The target is a PadR family transcriptional regulator from Gemmatimonadales.

Target sequence: MPRASRPKSELLKGTLDMLILRSLTVQPMHGYAVATHIERLSAEVLTVEQGSLYPALERLLKRGLVTSRWRETPTGRRARYYTVTAAGRRHLGQEISSFDRVLMAIKAVMRQA

Starting minibinder sequence: SEAEEREFLIFLGQALAITAYLTWMDQGGTDPEALREVERHVARFEEAVRRGASLDEMQEILRELAAFIRELKARA

Predicted structure:
Amino acid sequence: MPRASRPKSELLKGTLDMLILRSLTVQPMHGYAVATHIERLSAEVLTVEQGSLYPALERLLKRGLVTSRWRETPTGRRARYYTVTAAGRRHLGQEISSFDRVLMAIKAVMRQA
Amino acid sequence: SEAEEREFLIFLGQALAITAYLTWMDQGGTDPEALREVERHVARFEEAVRRGASLDEMQEILRELAAFIRELKARA
């Protein structure tokens, strides 16, 4: 039997990836700064766990949607900073449009029920 | 910038709206009161976007939508 795939969990994974990309469009950030930005801006609607954050950043690196390099933080410590690429910006735009279409389709189905 | 923050919240709100509907469907899709609650929260968010509500108001709406989703999941 094929492995079950639930659209809800895939959308949630894609949501974190897109929020990371959106955050990085502001400026390059190290991982902790990205997590803090998402949590603060979402008014704690989202809690970004390390176990979700760093796998998401690795996925984005592997797909070429972000790059990274070591830099000094404002406190003088070294951290891996991430930067969104042009491909990352294009992907973010495509996914935003996709979420719009999904929501519209769901509402259309609900009206017929 | 404020425009970027607004776009972040709009995207998050769309993701939460989808999640609310999918949660209701995943629980069988047969509780009309729960569906009305989902629709109220989603409509509140969409109206705030159309109106150009402040970031603070949008954050509060999304906080309440997220709390509703957690409560809805707990009913199962």
């Amino acid at each position: 039997m094929p492995r079950a795939s639930r659209p809800k969990s895939e959308l949630l994974k894609g949501t974190l990836d897109m929020l990371i990309l959106r955050s990085l469009t502001v400026q390059p950030m190290h991982g902790y700064a990205v997590a803090t930005h998402i949590e603060r801006l979402s008014a704690e609607v989202l809690t970004v766990e390390q176990g979700s954050l760093y796998p998401a950043l690795e996925r984005l690196l592997k797909r070429g949607l972000v790059t990274s390099r070591w830099r000094e933080t404002p406190t003088g410590r070294r951290a891996r900073y991430y930067t969104v690429t042009a491909a990352g910006r294009r992907h973010l735009g495509q996914e935003i449009s996709s979420f719009d279409r999904v929501l519209m389709a769901i509402k259309a189905v609900m009206r017929q029920a | 910038s404020e425009a970027e923050e607004r776009e972040f919240l709009i995207f998050l709100g769309q993701a939460l709206a989808i999640t609310a509907y999918l949660t209701w469907m995943d629980q069988g899709g047969t509780d009309p009161e729960a569906l009305r609650e989902v629709e109220r929260h989603v409509a509140r968010f969409e109206e705030a976007v159309r109106r150009g509500a402040s970031l603070d108001e949008m954050q509060e709406i999304l906080r309440e939508l997220a709390a509703f989703i957690r409560e809805l999941k707990a009913r199962a």

All structures and outcomes here are computed predictions, and none comes from a binding measurement.

With T23V, predicted binding is about the same as for the starting design. Neither threonine nor valine at this position in the binder's first helix makes steady contact with the target, so losing the hydroxyl seems to matter little. The starting design stays.

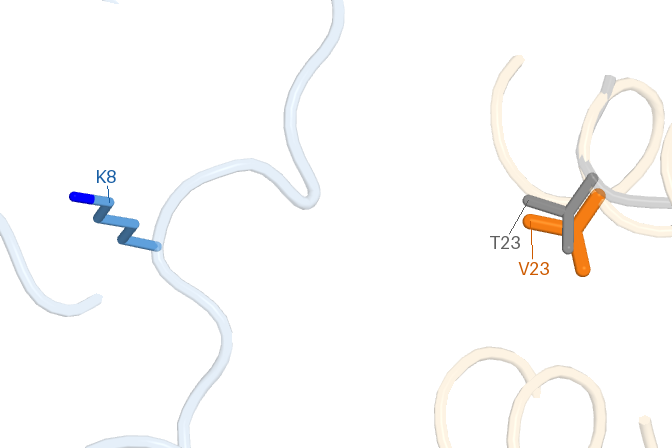
T23V near target Lys8, with the old side chain in gray, the new one in orange and the target's residues in blue. In every panel, a dashed line is a polar contact in that particular model; the text counts only contacts that most of the models share.

The F8Y/L22V variant's predicted grip on the target is looser than before. Binder Phe8, in the first helix, packs against target Leu19, Arg22, Ile38, Leu41 and Ser42. Tyrosine adds a hydrogen bond to target Ser23 but gives up Ile38 and Ser42, while the shorter binder Val22 no longer reaches target Lys8. The new bond may not repay the lost packing, though either mutation could be responsible. Both are dropped.

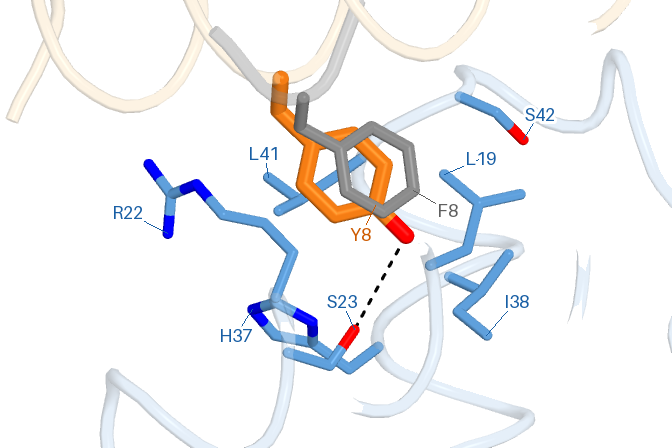
F8Y among target Leu19, Arg22, Ser23, Ile38, Leu41 and Ser42.

A15Y reduces predicted target engagement relative to the best design so far. Binder Ala15, midway along the first helix, lies against target Thr15 and Phe99, and tyrosine touches the same residues. A much larger side chain that finds no new partners suggests a space with little room to spare. Alanine stays.

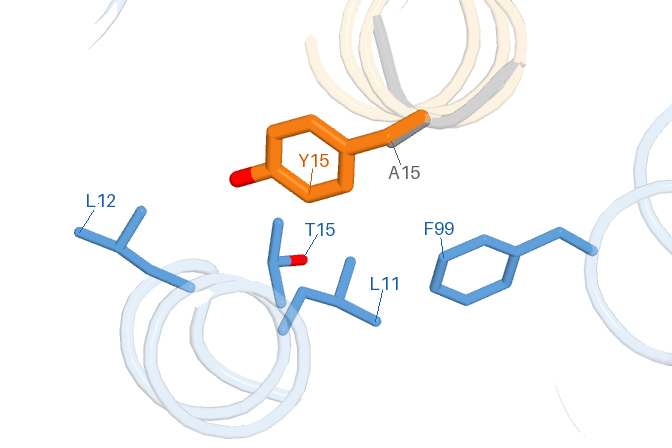
A15Y beside target Leu11, Leu12, Thr15 and Phe99.

For E46R, the predicted effect on binding is strongly unfavorable. Glu46, on the binder's second helix, forms a salt bridge with target Lys107, and with arginine there the binder cannot be placed reliably on the target. Replacing an attraction with two facing positive charges is the likely cause. Glutamate stays.

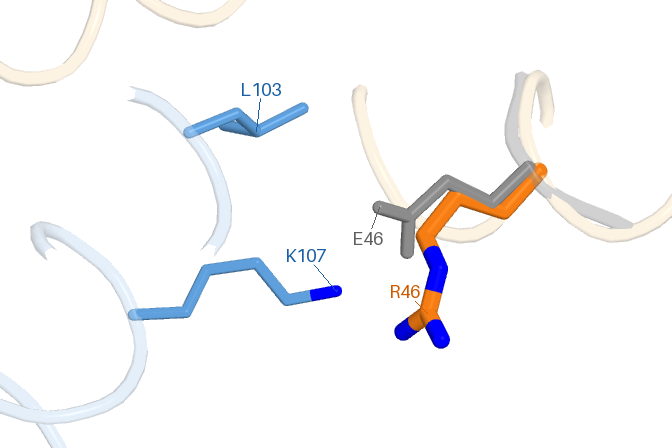
E46R, laid onto the earlier design's pose, near target Leu103 and Lys107.

The bottom line on L12F/A15S/A76Q is improved predicted binding. Binder Leu12 rests on target Ser42 and Leu46, and phenylalanine extends that patch to Leu19 and Val45. Binder Ser15 keeps alanine's packing and adds a hydrogen bond to target Thr15, offering a polar group for very little bulk. The binder's terminal residue 76 stays clear of the target in both forms.

Elsewhere, binder Glu4 and Arg63 pick up target Val26 and Val45 respectively, and binder Ile18 trades target Ile106 for Leu12. The ring and the hydroxyl are both plausible contributors, but their shares cannot be separated. All three mutations are carried forward.

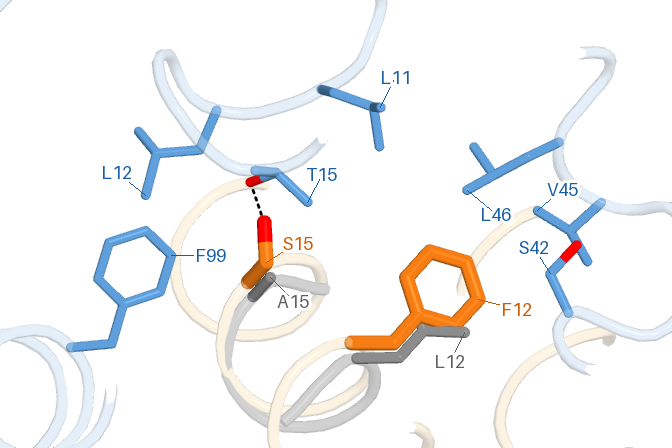
L12F and A15S with target Leu11, Leu12, Thr15, Ser42, Val45, Leu46 and Phe99.

Carrying L35K/E46D/R63K, the binder is predicted to bind about as before. On its second helix, Lys35 still leans on target Met110 and adds a hydrogen bond to that residue's backbone, while Asp46 preserves the salt bridge to target Lys107. On its third helix, Lys63 covers target Val45 as arginine does. Each replacement retains the old role, which may explain the even result. None is adopted.

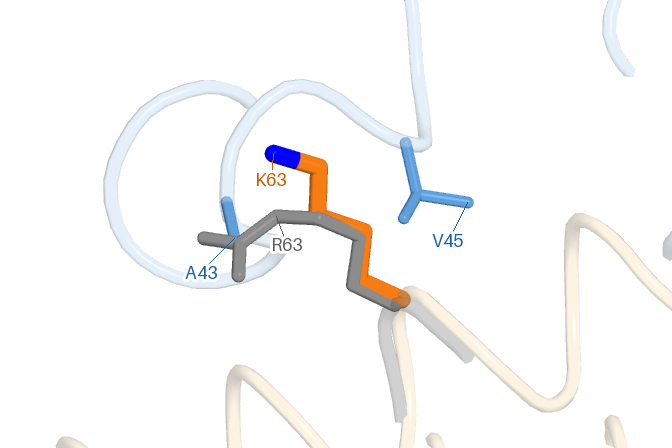
R63K beside target Ala43 and Val45.

With E4W/A66I, predicted binding suffers badly. Near the start of the binder's first helix, Trp4 keeps glutamate's contact with target Val26 and reaches His37 and Leu41. In the third helix, Ile66 adds target Glu10 to alanine's contact with Val45. Binder Ile18 regains target Ile106, but binder Phe12 loses Val45. The added bulk may unsettle the central packing, although the contacts do not clearly explain so large a decline. Both mutations are dropped.

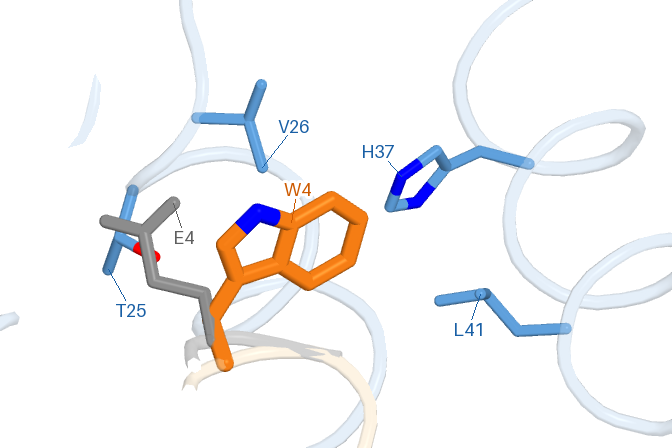
E4W with target Thr25, Val26, His37 and Leu41.

The L9A/A17L variant's modelled grip is far looser than before. Both positions lie in the binder's first helix. Leu9 only grazes target Leu41 and alanine loses even that, while Leu17 meets target Leu103 just as alanine does.

The larger changes are indirect. Binder Ser15 comes away from target Thr15, and binder Gln59 loses its hydrogen bond to the backbone of target Leu41. New contacts form with target Asp100 and Ala43, but the helix may be seated less well overall. Neither mutation is kept.

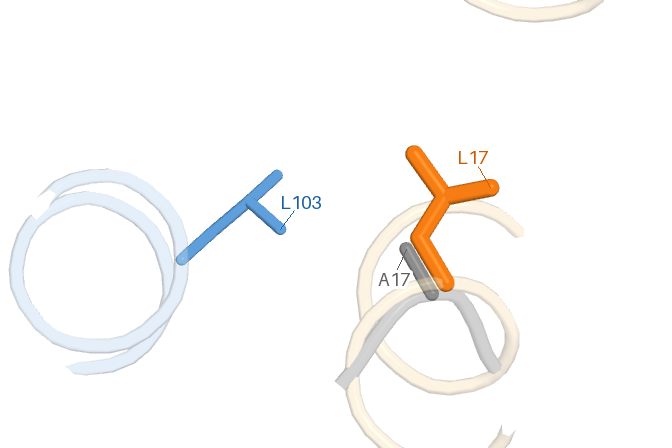
A17L against target Leu103.

F12M sharply reduces predicted engagement relative to the best design so far. Methionine keeps target Ser42 and Leu46 and gains Leu41, but lets go of Leu19 and Val45. Binder Glu4, Glu7 and Ser15 also lose packing contacts. This single mutation shows that position 12 matters, and suggests that a broad, rigid ring fills the hydrophobic patch better than a flexible chain. Phe12 stays.

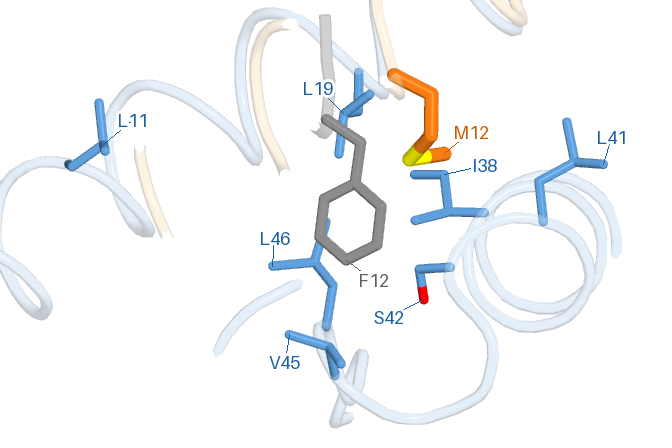
F12M among target Leu19, Leu41, Ser42, Val45 and Leu46.

For Q59R, the computed verdict is strongly unfavorable. Gln59, on the binder's third helix, hydrogen-bonds to the backbone of target Leu41 and packs against Ala43. Arginine retains only the Ala43 contact, and binder Glu4, Phe12 and Ala66 each lose packing too. Glutamine's amide seems to have the right reach to hold this helix in position, so it stays.

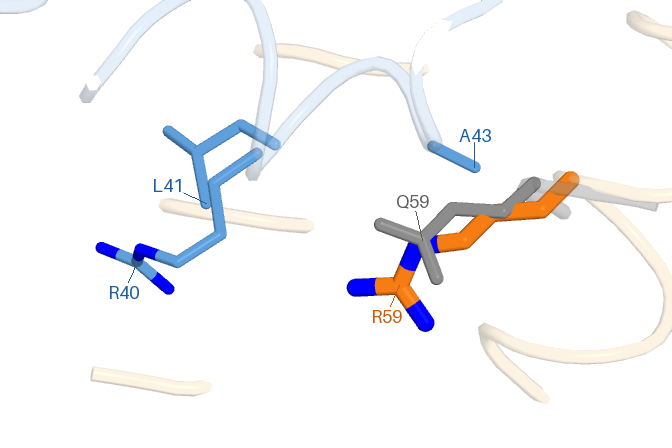
Q59R near target Arg40, Leu41 and Ala43.

Q14K comes out with improved predicted binding. Gln14, in the binder's first helix, merely brushes target Ile96, Phe99 and Asp100. Lysine packs against Asp100 and forms a salt bridge with it. As the only change, it earns the credit, probably by pairing with an acid at the edge of the hydrophobic surface. Lys14 joins the best design so far.

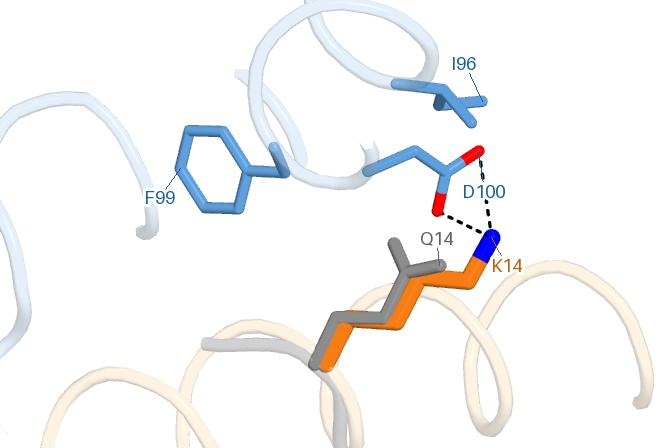
Q14K with target Ile96, Phe99 and Asp100.

Given F8V/I18Y/V42Y, the binder is expected to bind much less readily. Binder Val8 keeps target Arg22 and Leu41 but falls short of Leu19 and Ile38. Binder Ile18 sits among target Leu12, Phe99, Val102 and Leu103, of which tyrosine retains only Phe99 and Val102. On the binder's second helix, Tyr42 presses on target Leu103 and Lys107, where valine hardly makes contact.

The whole binder shifts, rearranging the contacts of its Phe11 and Phe12. Shrinking one end of the interface while enlarging the other may tip it out of place. All three mutations are dropped.

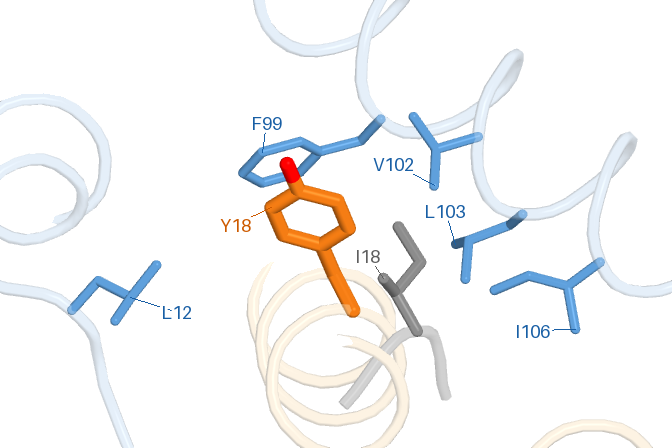
I18Y among target Leu12, Phe99, Val102, Leu103 and Ile106.

With E4D/S15F, predicted binding falls steeply. Binder Asp4 touches target Val26 as glutamate does. Binder Phe15 adds contacts with target Leu11 and Leu12 but cannot make serine's hydrogen bond to Thr15, and binder Ile18 loses its hold on target Leu12. The mutations are not tested apart, but together with A15Y the result suggests that a ring crowds position 15. Neither is kept.

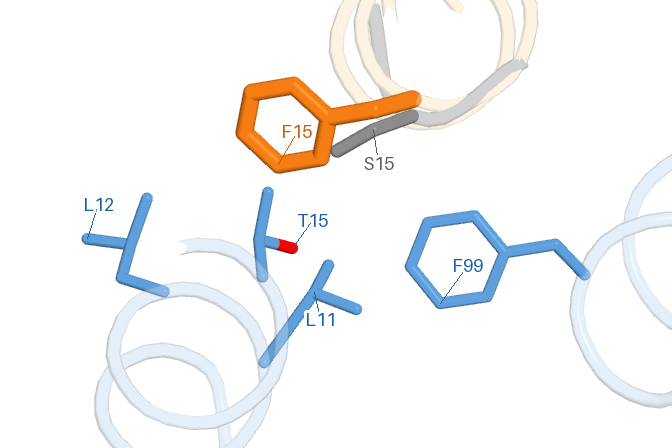
S15F with target Leu11, Leu12, Thr15 and Phe99.

The M25W/R63W variant is predicted to hold the target far more loosely. Met25, late in the binder's first helix, packs against target Met110, whereas tryptophan finds no steady partner. Binder Trp63 touches target Val45, as arginine already does. The large rings thus cost a contact and add none, perhaps because flexible chains adapt better to these edges. Both are dropped.

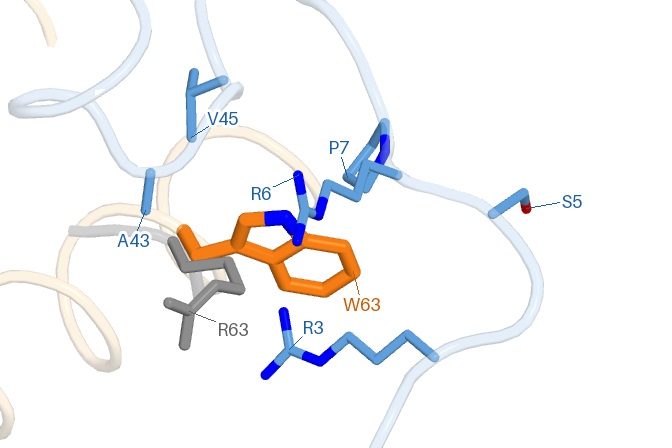
R63W near target Arg3, Ser5, Arg6, Pro7, Ala43 and Val45.

F8V/F11V/Q59I lowers predicted engagement relative to the best design so far. Binder Val8 again misses target Leu19 and Ile38. Binder Phe11 spans target Thr15, Met18, Leu19, Ile96 and Phe99, and valine gives up Thr15 and Phe99 while gaining Arg22. Binder Ile59 keeps target Ala43, but its side chain cannot hydrogen-bond to the Leu41 backbone. Any of these losses could contribute, and none of the mutations is adopted.

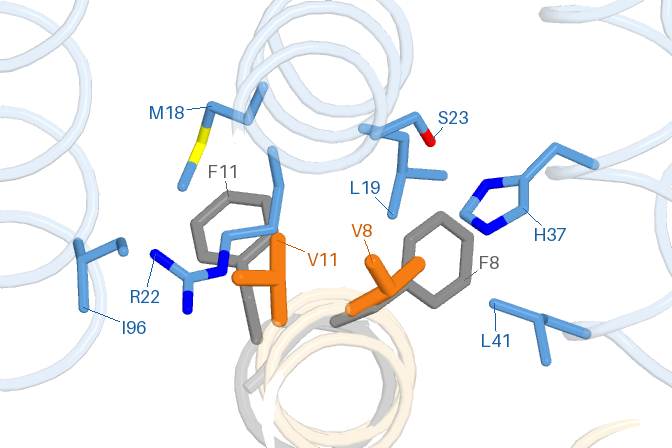
F11V and F8V with target Met18, Leu19, Arg22, Leu41 and Ile96.

For I18V/E46V, the predicted effect is strongly unfavorable. No dependable placement on the target emerges, so there are no new contacts to interpret. Valine shortens binder residue 18, which lies in the hydrophobic cluster around target Phe99 and Leu103, and removes the charge that pairs binder residue 46 with target Lys107. E46R makes the lost acid a reasonable suspect, without clearing I18V. Both are dropped.

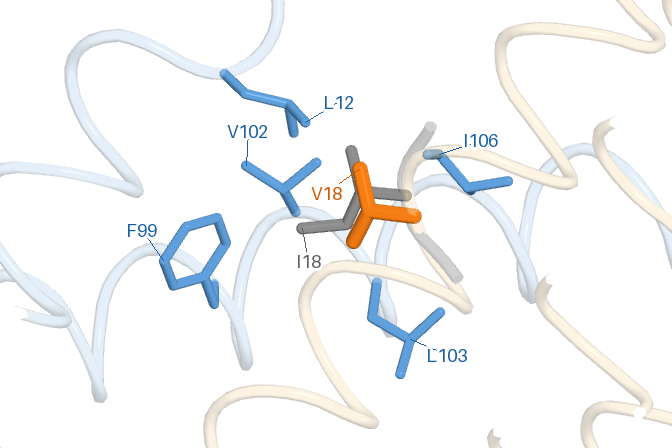
I18V near target Leu12, Phe99, Val102, Leu103 and Ile106.

The result for E5D/F11L is improved predicted binding. Binder Asp5 keeps glutamate's contact with target Leu41. Binder Leu11 holds target Met18, Leu19 and Phe99, releases Thr15 and Ile96, and gains Arg22. Farther along the first helix, binder Thr19 now hydrogen-bonds to the backbone of target Leu12. Leucine may let the helix settle more closely while still reaching Phe99, which valine misses, though Asp5 could also contribute. Both mutations are carried forward.

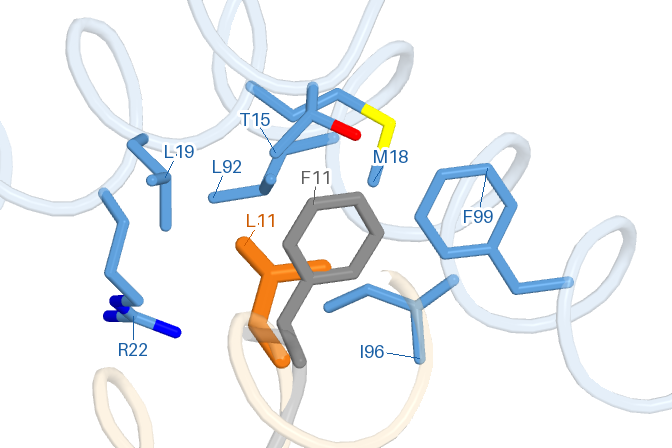
F11L among target Thr15, Met18, Leu19, Arg22, Ile96 and Phe99.

Bearing E4H/D5F/F8M, the binder is predicted to bind much less readily. Binder His4 adds target Arg22 to its Val26 contact, and binder Phe5 adds target Arg40 to Leu41. Binder Met8 gains target Ser23 and His37 but loses Ile38. The wider contacts do not account for the decline by themselves. Losing the ring at position 8 may matter, as may removing two acids near the target's arginines. All three mutations are dropped.

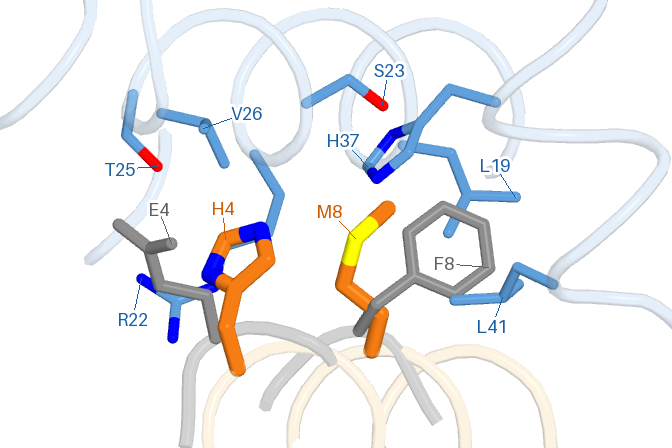
F8M and E4H with target Leu19, Arg22, Ser23, Val26, His37 and Leu41.

The best design overall carries E5D/F11L/L12F/Q14K/A15S/A76Q. It is predicted to bind far better than the starting design, and its interface is modelled with confidence.

Final sequence: SEAEDREFLILFGKSLAITAYLTWMDQGGTDPEALREVERHVARFEEAVRRGASLDEMQEILRELAAFIRELKARQ

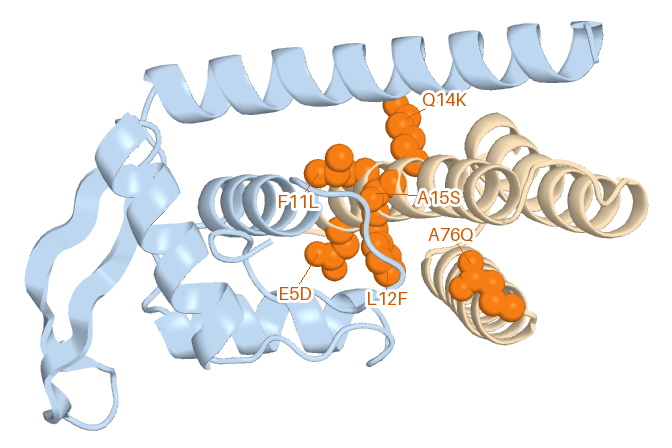
The final complex, with the target in pale blue, the binder in pale orange and the side chains that differ from the start as orange spheres.

The predictions favor a binder whose first helix lays well-fitted hydrophobic side chains along the target. Phe8 covers target Leu19, Ile38 and Leu41, Leu11 lies against Met18 and Phe99, and Phe12 spans Leu19, Val45 and Leu46. Binder Ile18 meets target Val102 and Leu103, and binder Tyr21 and Met25 cover Ile106 and Met110. The preference for Phe12 rests on a single mutation, while those at positions 8, 11, 18 and 25 come from combined changes. Binder position 15 appears to need a small residue, with serine able to hydrogen-bond to target Thr15.

Around this core, the predictions favor matched polar partners: lysine at binder position 14 for target Asp100, an acid at 46 for target Lys107, and glutamine at 59 for the backbone of target Leu41. In the final model, binder Thr19 and Lys73 also hydrogen-bond to the backbone of the loop spanning target Ser9 to Leu12, and binder Arg70 pairs with target Glu10, though none of these positions is tested by mutation. The predictions argue against rings at binder position 15, methionine at 12, arginine at 46 or 59, and bulk added at the edges simply to touch more of the target.